# Design review: a nanobody against a Pelotomaculum plasmid stabilization system protein

A loop phenylalanine stood out at this site, set beside an acidic helix and a strand with backbone available for pairing. The target was a plasmid stabilization system protein from an unclassified Pelotomaculum, possibly a single domain of it. Nothing was measured in a lab, so every structure and effect described here was computed.

Target sequence: MGQKKYEVIISDAALNMLDSHIDFLARVNVNAARRTMDEILDNIESLQFNPERFPSYENRFLTDSHYRKMLSAKRYFIIYEISGNNVFVDYIVDCRQDYDWLIIS

Starting nanobody: QVQLVESGGGSVQAGGSLRLSCAASGQTDDIKGFGWFRQAPGKEREGVAALGLSTRSTYYADSVKGRFTVSLDNAKNTVYLQMNSLKPEDTALYYCAALERKFVGGSLVIKYNYWGQGTQVTVSA

Numbering runs sequentially along each chain, not by an antibody scheme. In the starting model, the binder's Phe37, Ala50, Tyr59 and Tyr112 surrounded that phenylalanine, the target's Phe49. CDR3 ran along the target strand from Glu7 to Ile10, while CDR2 met the helix at Asp38, Glu39 and Asp42. Each candidate was built on and compared with the reference, the best design so far.

## I110V and Y112F

With I110V and Y112F in CDR3, the predicted binding outlook was strongly negative. Ile110 had paired its backbone with the target's Val8 and rested against Val8, Ile10 and Glu45, while Tyr112 touched Lys5, Gln48 and Phe49. Only a methyl and a hydroxyl were removed, yet the complex could no longer be modelled reliably, suggesting a close fit at one or both positions.

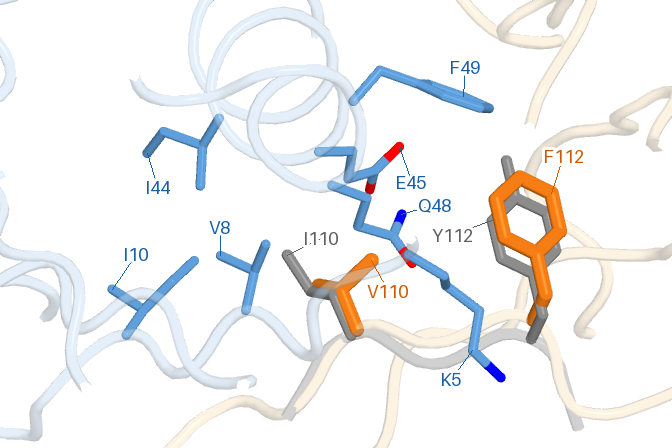
I110V and Y112F near the target's Val8, Ile10 and Phe49, with old side chains gray, new ones orange and target residues blue. Dashes in these pictures mark polar contacts in a single prediction; the text goes by what most predictions agree on, which may be fewer bonds.

## Y59L and I110Y

The binder with Y59L and I110Y was expected to bind far less avidly than the reference, and its placement became uncertain. In CDR2, Tyr59 had hydrogen-bonded to the target's Gln3 and lain against Phe49 and Asn50. Leucine lacks both its ring and its hydroxyl, and a tyrosine at 110 may have fitted poorly against the target strand.

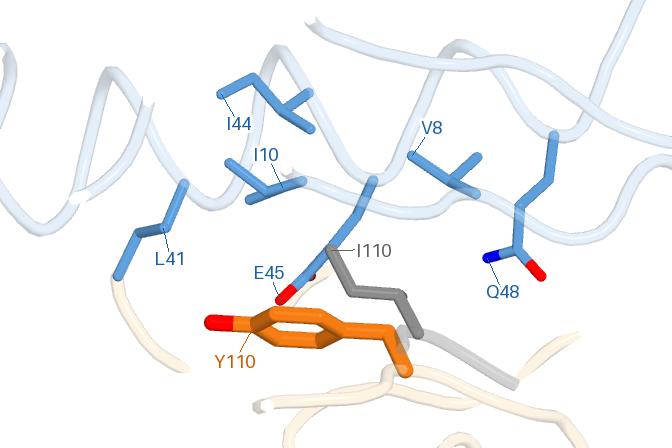
I110Y, laid onto the reference pose, near the target's Val8, Ile10 and Glu45.

## S54A

The S54A variant probably bound about equally, by prediction. This CDR2 residue leaned on the target's Asp38 as either serine or alanine, so the hydroxyl appeared dispensable. The reference stayed as it was.

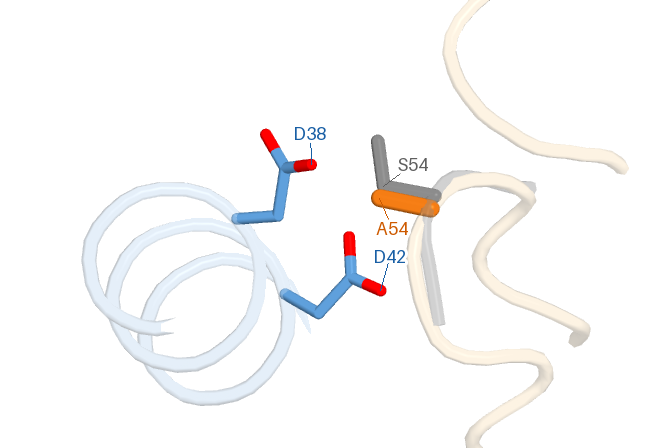
S54A beside the target's Asp38 and Asp42.

## S54N, L99I, R101G and S107E

The candidate with S54N, L99I, R101G and S107E looked like a much worse binder in the model and had no dependable orientation. Glycine erased the salt bridges from the binder's Arg101 to the target's Asp42 and Glu45, and glutamate at 107 brought negative charge near the target's Asp12. Either could have hurt, as could reshaping the binder's contacts at 54 and 99.

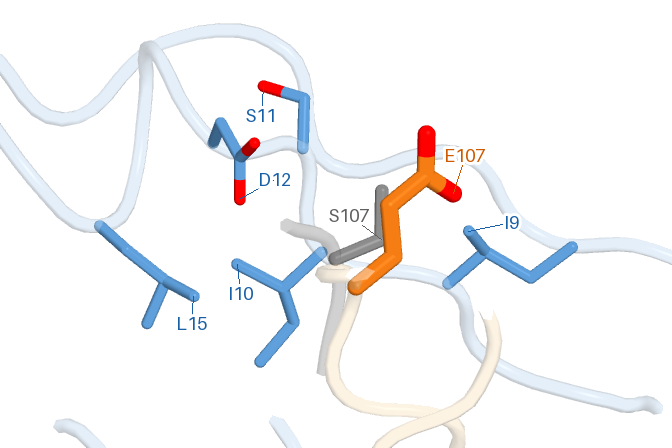
S107E beside the target's Ile9, Ile10, Ser11, Asp12 and Leu15.

## L99V and S107A

For L99V and S107A in CDR3, the computed outlook was neutral. Valine kept leucine's contact with the target's Glu45, and alanine, like serine, only grazed the region around Asp12. The binder's Lys111 gained a salt bridge to the target's Glu7, and its Ser54 a backbone hydrogen bond to Asp42, without evident benefit. Neither change was kept.

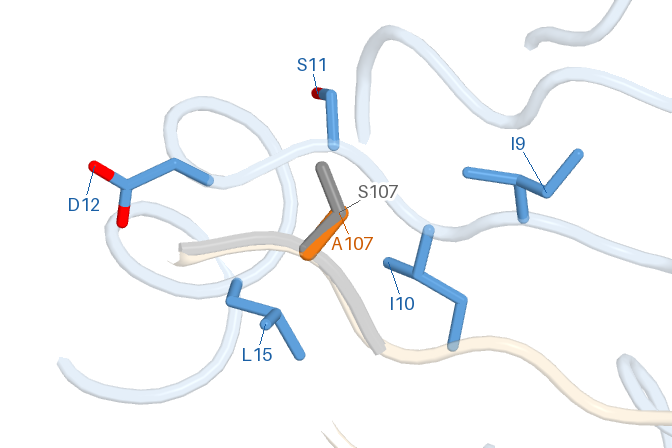
S107A alongside the target's Ile9 to Asp12 and Leu15.

## S54N and Y59D

With S54N and Y59D, the binder was predicted to hold the target much less avidly than the reference. No trustworthy complex emerged. Aspartate replaced the ring that had covered the target's Phe49 with a short, charged group, a plausible cause, though asparagine beside the target's Asp38 was not tested separately.

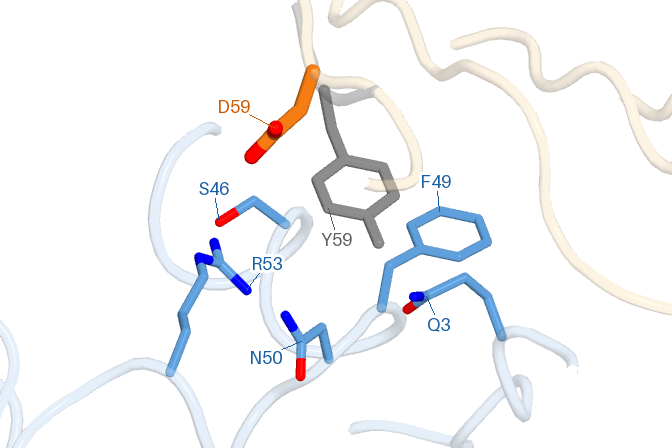
Y59D, laid onto the reference pose, near the target's Gln3, Phe49 and Asn50.

## S57N and V109F

The S57N and V109F variant probably bound far worse, as modelled, and its docking was unresolved. The binder's Ser57 had only brushed the target's Asp42, while Val109 sat against Glu7 and Ile9. Valine favors the extended shape of a paired strand, and a bulky ring there may have disturbed the neighboring backbone bonds.

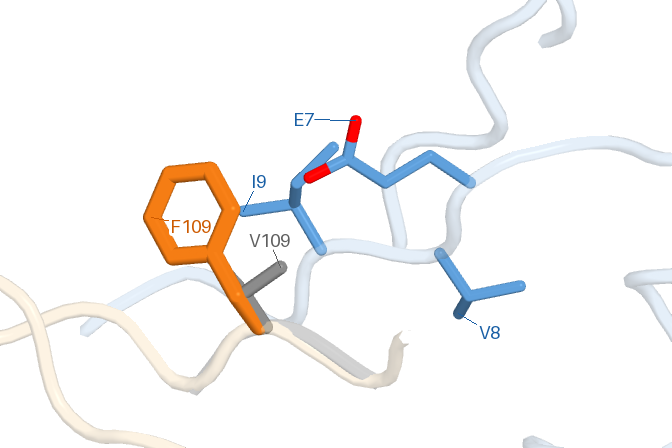
V109F beside the target's Glu7, Val8 and Ile9.

## A50V, L99I, G106N and I110T

Combining A50V, L99I, G106N and I110T gave what looked, computationally, like a far poorer binder, with no settled position. Valine added bulk where the binder's Ala50 met the target's Phe49, and threonine put a hydroxyl near the target's nonpolar Val8 and Ile10. Their effects could not be separated from the extra branching at 99 or the loss of a flexible glycine at 106.

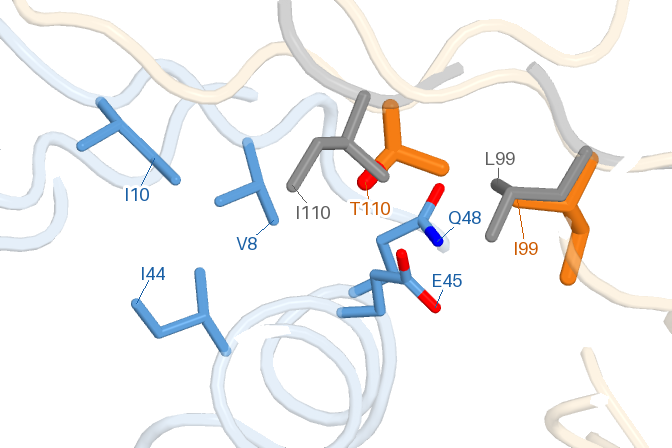
I110T and L99I, laid onto the reference pose, near the target's Val8, Ile10 and Glu45.

## G33S and R101Y

With G33S and R101Y, the predicted outlook was strongly positive, and this candidate became the reference. Tyr101 gave up arginine's salt bridges but stayed against the target's Leu41, and both packed against and hydrogen-bonded to Glu45. Ser33, in CDR1, came lightly against Glu45 too.

Elsewhere, the binder's Ser57 gained a hydrogen bond to the target's Asp42, and Lys111 a contact with Glu7. Its Ala50 eased away from Phe49, while Thr55 lost its Glu39 contact and its backbone bond to Asp42. A rigid ring may have suited this helix better than a flexible cation, though Ser33 could share the credit.

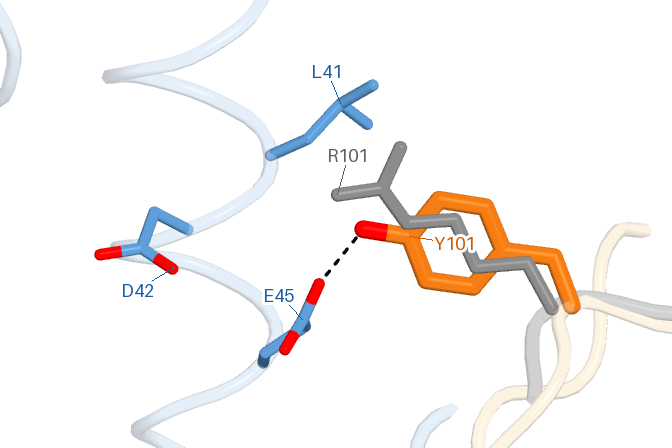
R101Y against the target's Leu41, Asp42 and Glu45.

## A50S, Y59M, F103G and K111A

The binder with A50S, Y59M, F103G and K111A was expected to bind much less avidly than the new reference. Met59 left the target's Gln3 and Phe49 for Ser46, Ser50 lost alanine's light touch on Phe49, and Gly103 lost phenylalanine's on Leu15. Ala111 still met Glu7. Uncovering Phe49 was a plausible cause.

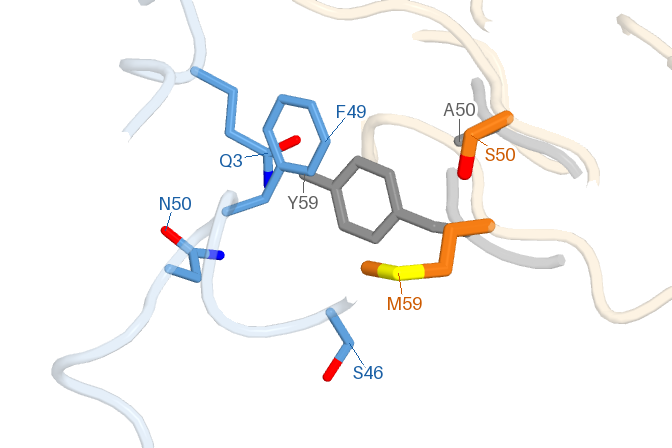
Y59M and A50S near the target's Gln3, Ser46, Phe49 and Asn50.

## Y101K and V109I

By prediction, the Y101K and V109I variant probably bound far worse, and it could not be placed with confidence. Lysine restored positive charge near the target's Glu45 but removed the ring that had lain on the helix. Isoleucine enlarged a residue only lightly touching the target's Val8 and Ile9. Charge alone seemed insufficient, although either change could have been responsible.

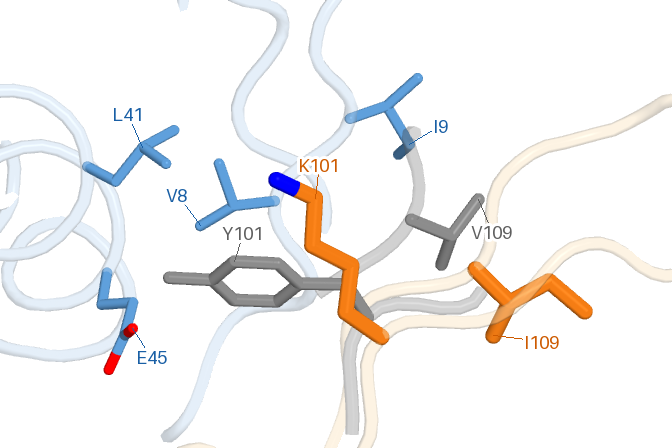
Y101K and V109I, laid onto the reference pose, near the target's Val8, Ile9, Leu41 and Glu45.

## S33K and L108V

The candidate with S33K and L108V looked like a much weaker binder in the prediction, which gave no reliable arrangement. Leu108 had paired its backbone with the target's Ile10 and nestled against Ile10 and Leu15. Valine may have been too short for that nonpolar patch, or lysine too large at 33.

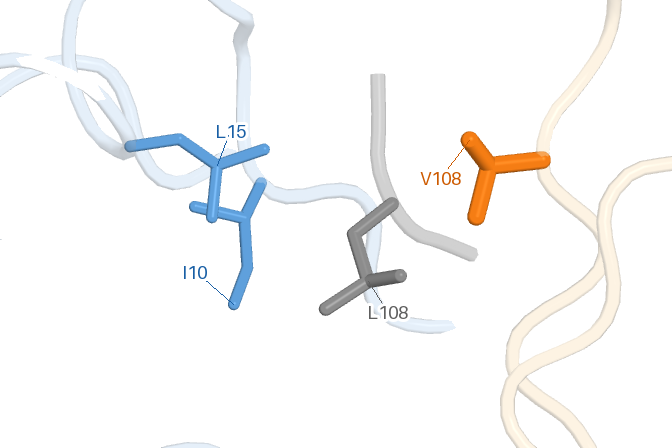
L108V beside the target's Ile10 and Leu15.

## A50G, S54I, S57T and Y101G

For A50G, S54I, S57T and Y101G, the computed outlook was sharply negative, with the binding mode left in doubt. The glycines removed side chains facing the target's Phe49 and Glu45, while branched residues arrived beside Asp38 and Asp42. The helix contacts may have suffered both a gap and crowding.

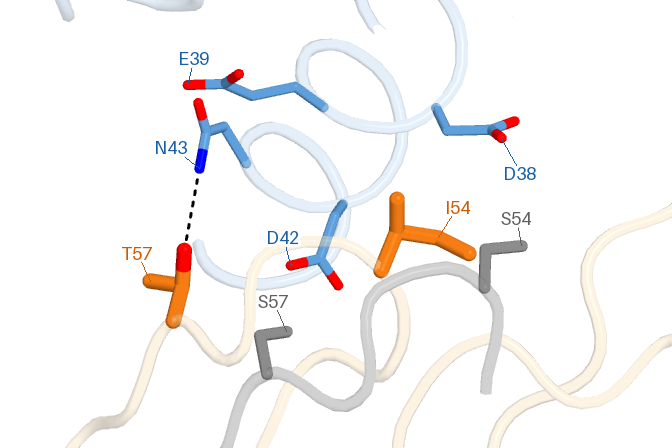
S54I and S57T near the target's Asp38, Glu39, Asp42 and Asn43.

## R56G

The binder with R56G was predicted to bind more avidly than the reference, and replaced it. Neither arginine nor glycine at this CDR2 position made lasting contact with the target, so direct contacts did not explain the gain. The binder's Ala50 settled back against the target's Phe49, perhaps because glycine let the loop relax.

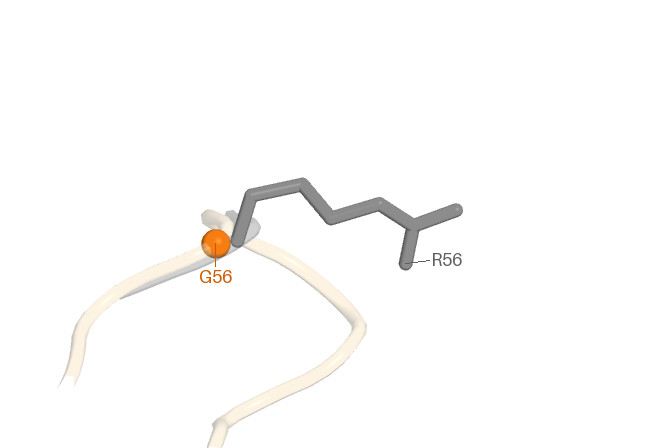
R56G, with no target residue close enough to be drawn.

## S54A, E100I, K102R and K111S

The variant with S54A, E100I, K102R and K111S probably bound better, as modelled, and became the reference. Ala54 still met the target's Asp38, and Ser111 still met Glu7. Arg102 newly grazed Glu7, and position 100 stayed out of contact. The binder's Val109 returned to Glu7, while its Tyr101 left Leu41. S54A had been neutral earlier, pointing tentatively to the CDR3 changes, which may have helped by removing negative charge near an acidic site.

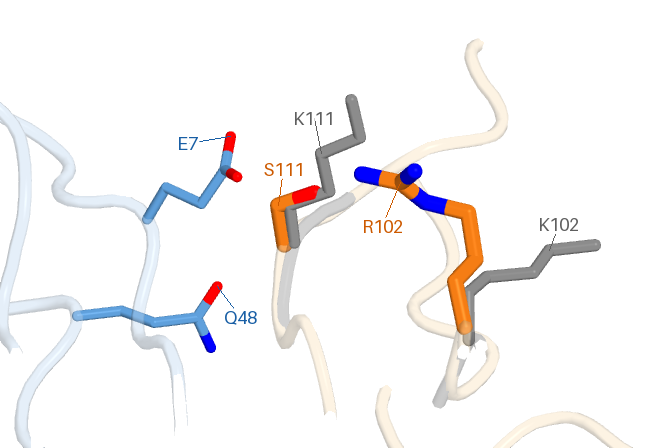
K111S and K102R near the target's Glu7 and Gln48.

## A54N, S107M, I110H and Y112M

The candidate with A54N, S107M, I110H and Y112M looked like a far worse binder by computation, lacking any convincing fit. Histidine put a polar ring where Ile110 had met the target's Val8, Ile10, Glu45 and Gln48, and methionine replaced the ring against Gln48 and Phe49. Those losses seemed likely causes, though positions 54 and 107 also grew.

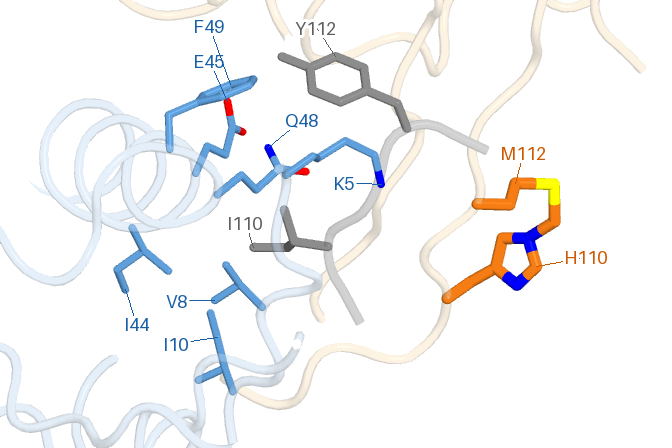
I110H and Y112M, laid onto the reference pose, near the target's Val8, Ile10, Gln48 and Phe49.

## What the target wanted

The best design carried G33S, S54A, R56G, E100I, R101Y, K102R and K111S. Its interface was modelled confidently, and its predicted binding was far better than the start's.

Final nanobody: QVQLVESGGGSVQAGGSLRLSCAASGQTDDIKSFGWFRQAPGKEREGVAALGLATGSTYYADSVKGRFTVSLDNAKNTVYLQMNSLKPEDTALYYCAALIYRFVGGSLVISYNYWGQGTQVTVSA

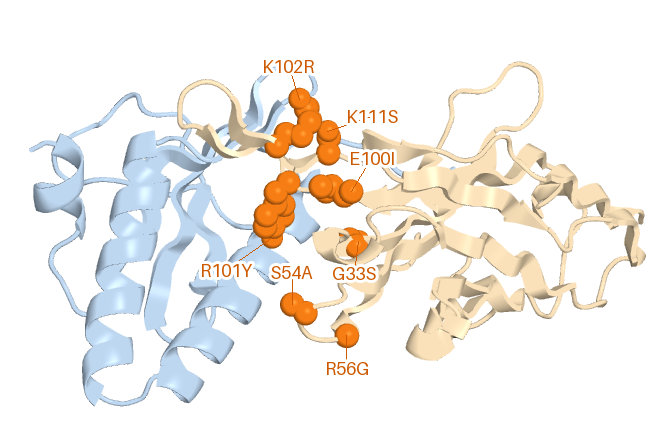
The final complex, with the target pale blue, the binder pale orange and side chains that differ from the start as orange spheres.

The predictions favored a CDR3 that paired with the target strand, with Leu108 on the target's Ile10 and Leu15, Val109 beside Glu7, and Ile110 on Val8 and Ile10. Around the target's Phe49, they favored the rings of the binder's Phe37, Tyr59 and Tyr112, plus a small Ala50. The binder's framework held the target's N-terminal loop through Glu46, Gly47 and Trp115.

On the acidic helix, the models preferred neutral hydrogen-bond donors: the binder's Tyr101, accompanied by Ser33, at the target's Glu45, and its Thr55 and Ser57 at Asp42. Serine or alanine suited binder position 54, and glycine suited 56.

The changes to avoid were substitutions at binder positions 59, 108 to 110 and 112, larger residues at 54, and glycine or lysine at 101. Every candidate containing one was predicted to bind far worse, but all carried other changes too, so no single substitution was shown to be the cause.